# Nanobody variants against elongation factor 1-beta

Target, elongation factor 1-beta from Methanococcus aeolicus: MGIVMVKLKVMPVSPEVNKDELSAKIKETVESMDIICRNIEVEPLAFGLYAVFPLIEMEEKEGGTEPVEEALANLDDVESVESVEVSLV

Starting nanobody (numbered sequentially along the chain): DVQLVESGGGLVQPGGSLRLSCAASGFTISEYYTGWFRQAPGKEREFIGAIRPGSGRTYYEVSEKGRFTISRDNSKNTLYLQMNSLRPEDTAVYYCAAMDIKNEYLGPLYWGQGTLVTVSS

All structures and outcomes were computed predictions, and none was confirmed by experiment.

## 1. Y33I and Y59D

The first mutant combined Y33I in CDR1 with Y59D in CDR2, at positions whose original contacts were unknown. Predicted binding dropped, so the starting design remained the parent. Neither design could be placed reliably on the target, leaving the loss unexplained.

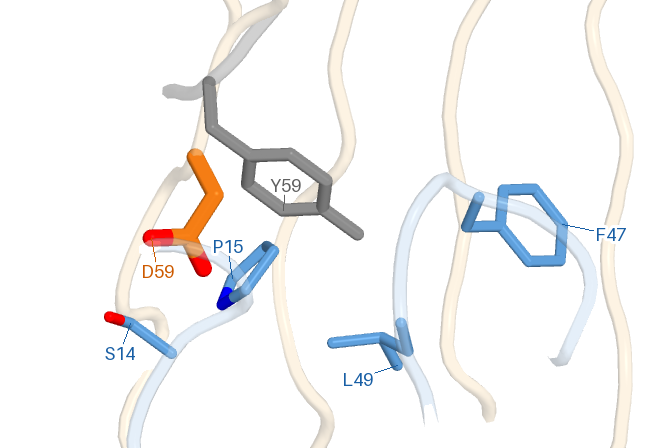
Y59D, with the old side chain gray, the new one orange, and target S14, P15, F47 and L49 blue. Each close-up shows one of several predicted models, with close polar atoms joined by dashes; the text counts only contacts that most of the models share.

## 2. R57T and G107W

R57T in CDR2 and G107W in CDR3 also replaced residues with unknown contacts. When they went in, predicted affinity roughly held, and the parent stayed. The binding position remained uncertain.

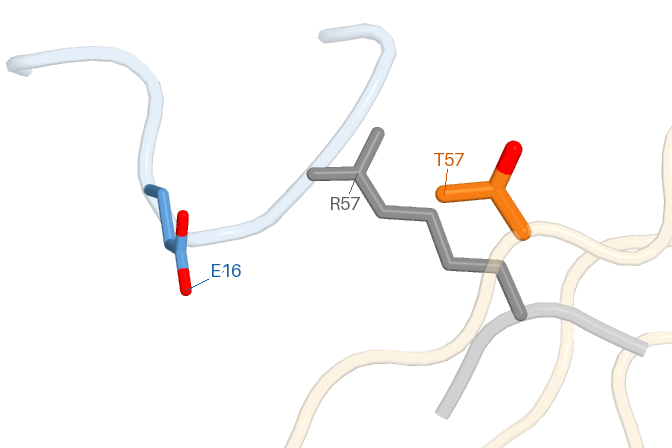
R57T, shown with target E16.

## 3. T34A and R52F

T34A in CDR1 and R52F in CDR2 changed two more residues without assigned partners. With both, the binder was predicted to bind slightly more avidly and became the parent. It now had a defined position, with F52 against target V13, L49 and E79, and A34 grazing target F47. The ring probably suited this partly hydrophobic patch, though neither mutation was tested alone.

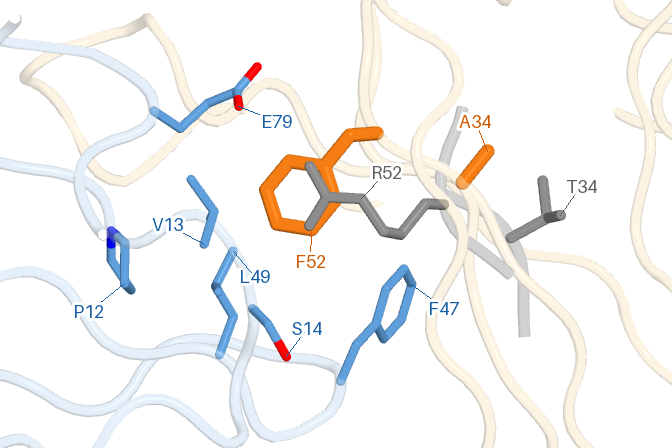
R52F and T34A, with target V13, F47, L49 and E79.

## 4. M99V and E104L

In CDR3, M99V replaced a methionine lying against target L45 and A46, and E104L a glutamate against target V84. The predicted effect was slightly stronger binding, and both were carried forward. V99 only brushed target A46, while L104 met target V84 and E85. Binder I101 gained target L45, perhaps using room the methionine had vacated.

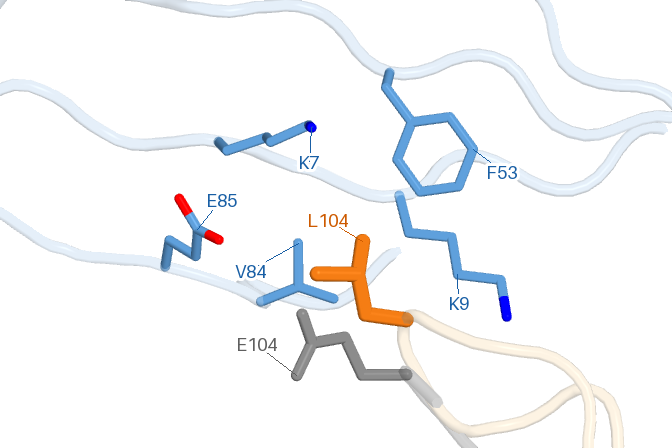
E104L, with target K7, V84 and E85.

## 5. F52R and R57Y

F52R removed the ring contacting target V13, L49 and E79, while R57Y replaced an arginine that touched V13 and formed a salt bridge with E79. The mutant was modelled as looser than the parent and was dropped. The binder shifted, with R52 hydrogen-bonding to the target V13 backbone and Y57 to target S14 and E16. These bonds apparently could not replace the lost packing and salt bridge.

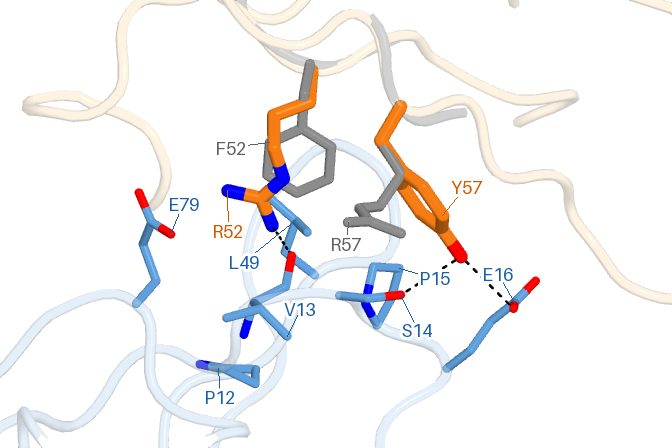
F52R and R57Y, with the old binder overlaid on the new pose, near target V13, S14, E16 and E79.

## 6. K102S and L104P

In CDR3, K102S changed a lysine skimming target K9 and E82, and L104P a leucine against target V84 and E85. Computed binding held about steady, and the parent was retained. S102 remained a marginal contact and P104 kept target V84, suggesting neither old side chain was essential.

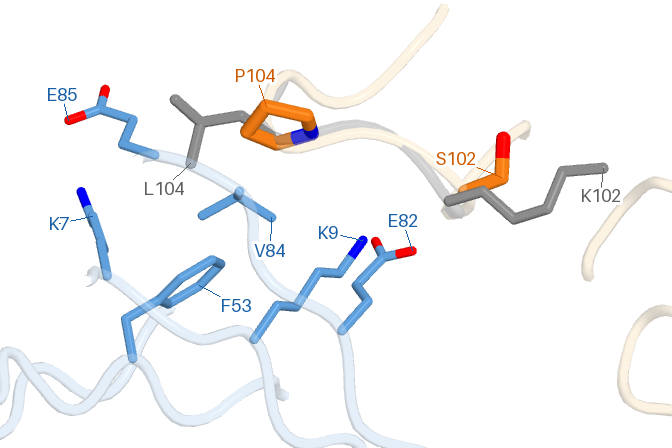
L104P and K102S, with target K9, E82, V84 and E85.

## 7. L104E and L106A

L104E restored glutamate where leucine met target V84 and E85, and L106A shortened a CDR3 residue resting on target L45. Predicted affinity rose, making this the parent. E104 formed a salt bridge with target K7 and touched F53, although near the target's like-charged E41. A106 still reached target L45, and the binder's K102 backbone hydrogen-bonded to target K9. Either charge pairing or a better-seated loop may have helped.

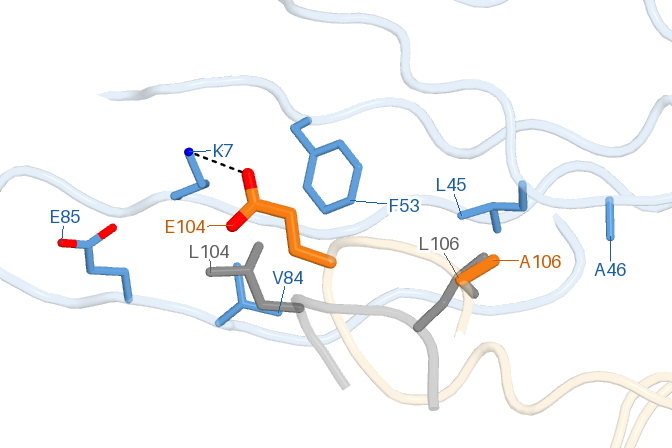
L104E and L106A, with target K7, L45 and F53.

## 8. K102Y and E104L

K102Y changed the residue whose backbone bonded to target K9, and E104L removed the partner of target K7. With these, the binder was expected to bind less avidly, so neither was kept. Y102 only grazed target K9 and E82, while L104 touched target V84 and made a backbone bond to K9. The lost salt bridge or the bulky tyrosine could have been responsible.

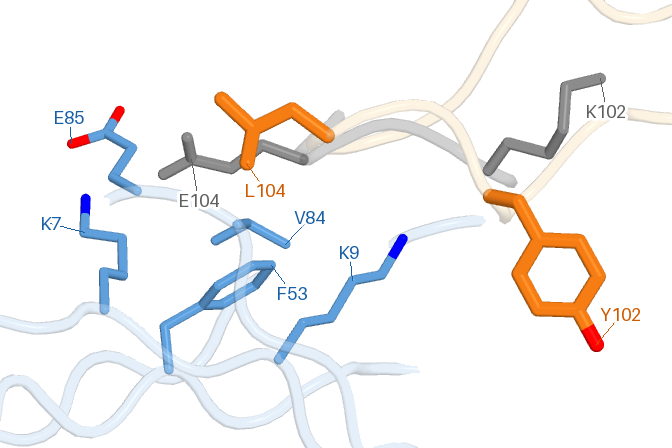
E104L and K102Y, with target K7, K9 and V84.

## 9. F52W and Y105R

F52W enlarged the ring on target V13, L49 and E79, and Y105R replaced a CDR3 tyrosine against target E43. The computed effect was weaker binding, and the parent stood. W52 traded target V13 for M11 and P12, while R105 scarcely reached target E43 and L45. Tryptophan may have fitted less well, or the tyrosine's packing may have been missed.

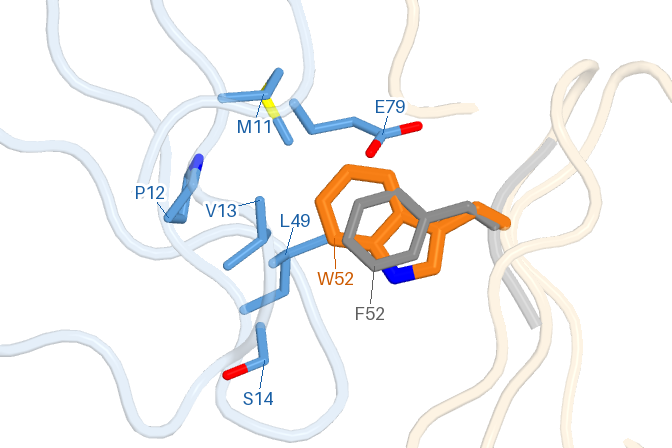
F52W, with target M11, P12, V13, L49 and E79.

## 10. A34R and L109W

A34R and L109W enlarged two residues near target F47, which A34 brushed and CDR3's L109 leaned on. The mutant was predicted to be looser and was set aside. R34 added little, and W109 gained target A46, but binder Y33 lost that contact and Y59 lost target S14 and E16. The extra bulk possibly displaced neighbouring residues.

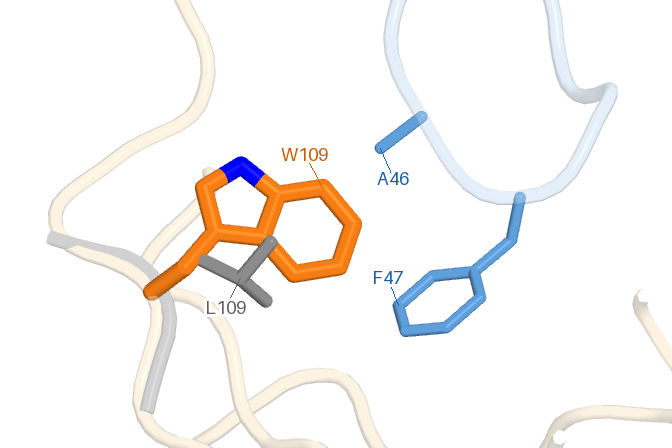
L109W, with the old binder overlaid on the new pose, near target A46 and F47.

## 11. K102N and E104Y

K102N altered the residue backbone-bonded to target K9, and E104Y the glutamate paired with target K7. Modelled binding stayed about level, and the parent was unchanged. N102 made only glancing contacts, while Y104 lay against target K7, E43 and F53 and hydrogen-bonded to E41. This plausibly offset the lost salt bridge.

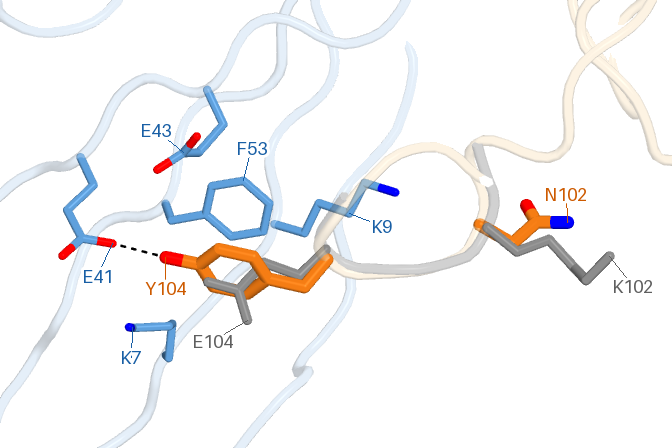
E104Y and K102N, with target K7, K9, E41, E43 and F53.

## 12. Y33L and N103G

Y33L replaced the ring against target A46, F47 and L49, and N103G trimmed a CDR3 residue whose backbone bonded to target K9. When both went in, predicted affinity rose sharply, giving a new parent. L33 kept the tyrosine's partners, and the G103 backbone bonded to target E82 as well as K9. Binder Y59 gained target L49 and a hydrogen bond to the target F47 backbone. A smaller hydrophobe and a flexible glycine may together have let the loops settle better.

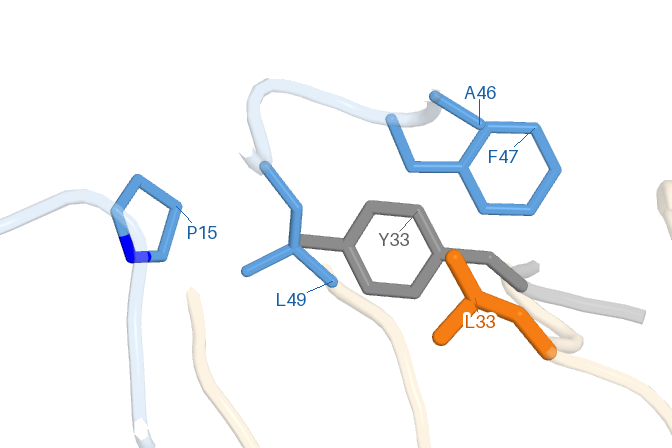
Y33L, with target P15, A46, F47 and L49.

## 13. E104K and L109T

E104K reversed a charge paired with target K7 but close to target E85, and L109T changed a contact with target F47. The binder was expected to bind much as before, and the parent stayed. T109 kept its contact. K104 paired with target E85 but sat near K7, apparently exchanging one attraction and repulsion for another.

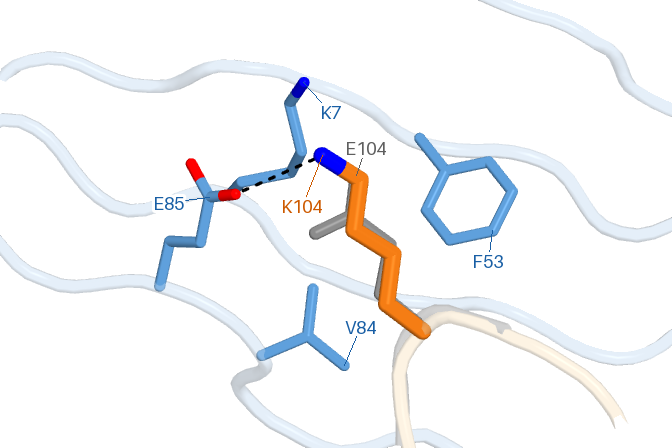
E104K, with target K7, F53, V84 and E85.

## 14. V99W and L109I

V99W and L109I changed two residues resting on target F47. The predicted effect was weaker binding, and neither was kept. I109 held that contact and W99 spread across target L45, A46 and F47, but binder L33 lost target A46 and L49, and I101 lost target L45. Tryptophan probably crowded its neighbours out.

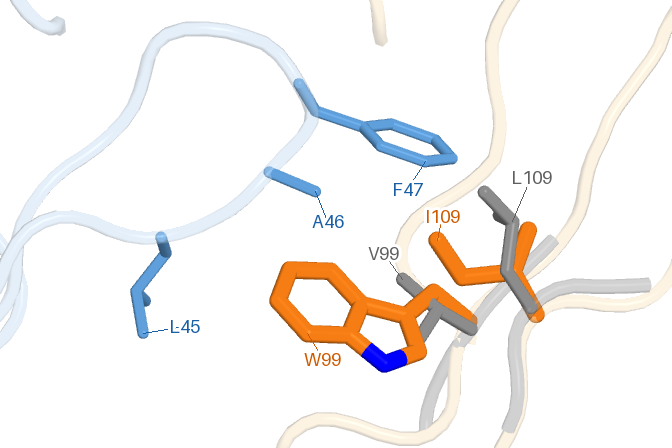
V99W and L109I, with target L45, A46 and F47.

## 15. F52N and R57H

F52N removed the ring on target V13, L49 and E79, and R57H the arginine paired with E79. The mutant was computed to be looser and was dropped. N52 hydrogen-bonded to the target V13 backbone and H57 still touched V13. The lost packing on target L49 and the missing salt bridge were plausible causes.

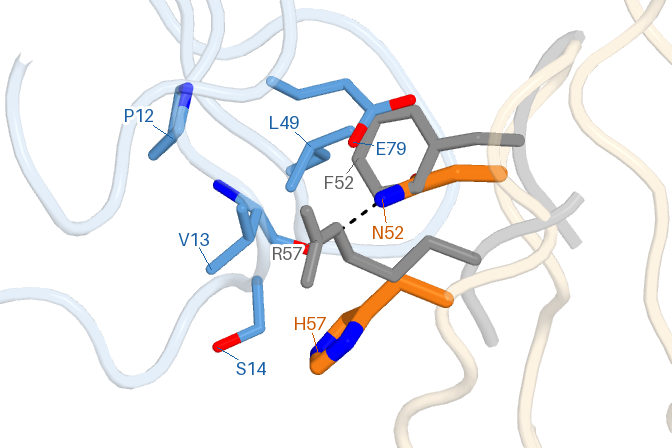
F52N and R57H, with target V13, L49 and E79.

## What the predictions favored

Mutant 12 was best overall, with far stronger predicted binding than the start. It carried Y33L, T34A, R52F, M99V, N103G and L106A.

Final sequence: DVQLVESGGGLVQPGGSLRLSCAASGFTISEYLAGWFRQAPGKEREFIGAIFPGSGRTYYEVSEKGRFTISRDNSKNTLYLQMNSLRPEDTAVYYCAAVDIKGEYAGPLYWGQGTLVTVSS

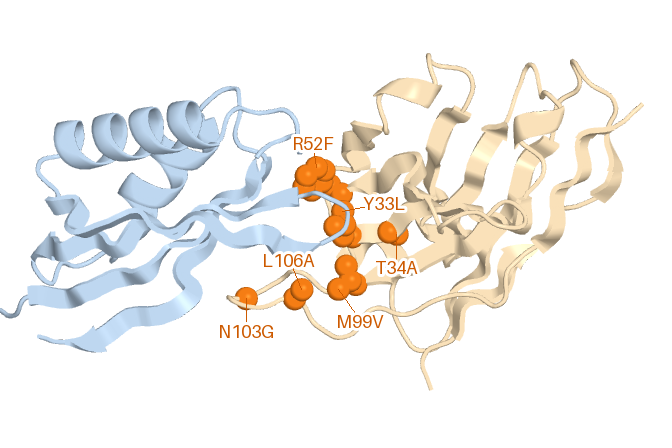
The final complex, with the target pale blue, the binder pale orange and side chains differing from the start as orange spheres.

Because mutations came in pairs, individual preferences were inferred. The predictions favored modest hydrophobic side chains around target L45, A46, F47 and L49: binder L33, V99, I101 and A106, supported by the binder's framework F37 and F47. In CDR2, they favored phenylalanine at 52 against target V13 and L49, S55 and R57 bonding to target E79, and Y59 reaching the target F47 backbone.

In CDR3, they favored glycine at 103, with backbone bonds to target K9 and E82. Position 104, between opposite target charges, accepted glutamate, lysine or tyrosine. The changes to avoid appeared to be polar residues or tryptophan at 52, loss of the R57 salt bridge, and bulky side chains at 34, 99 or 109.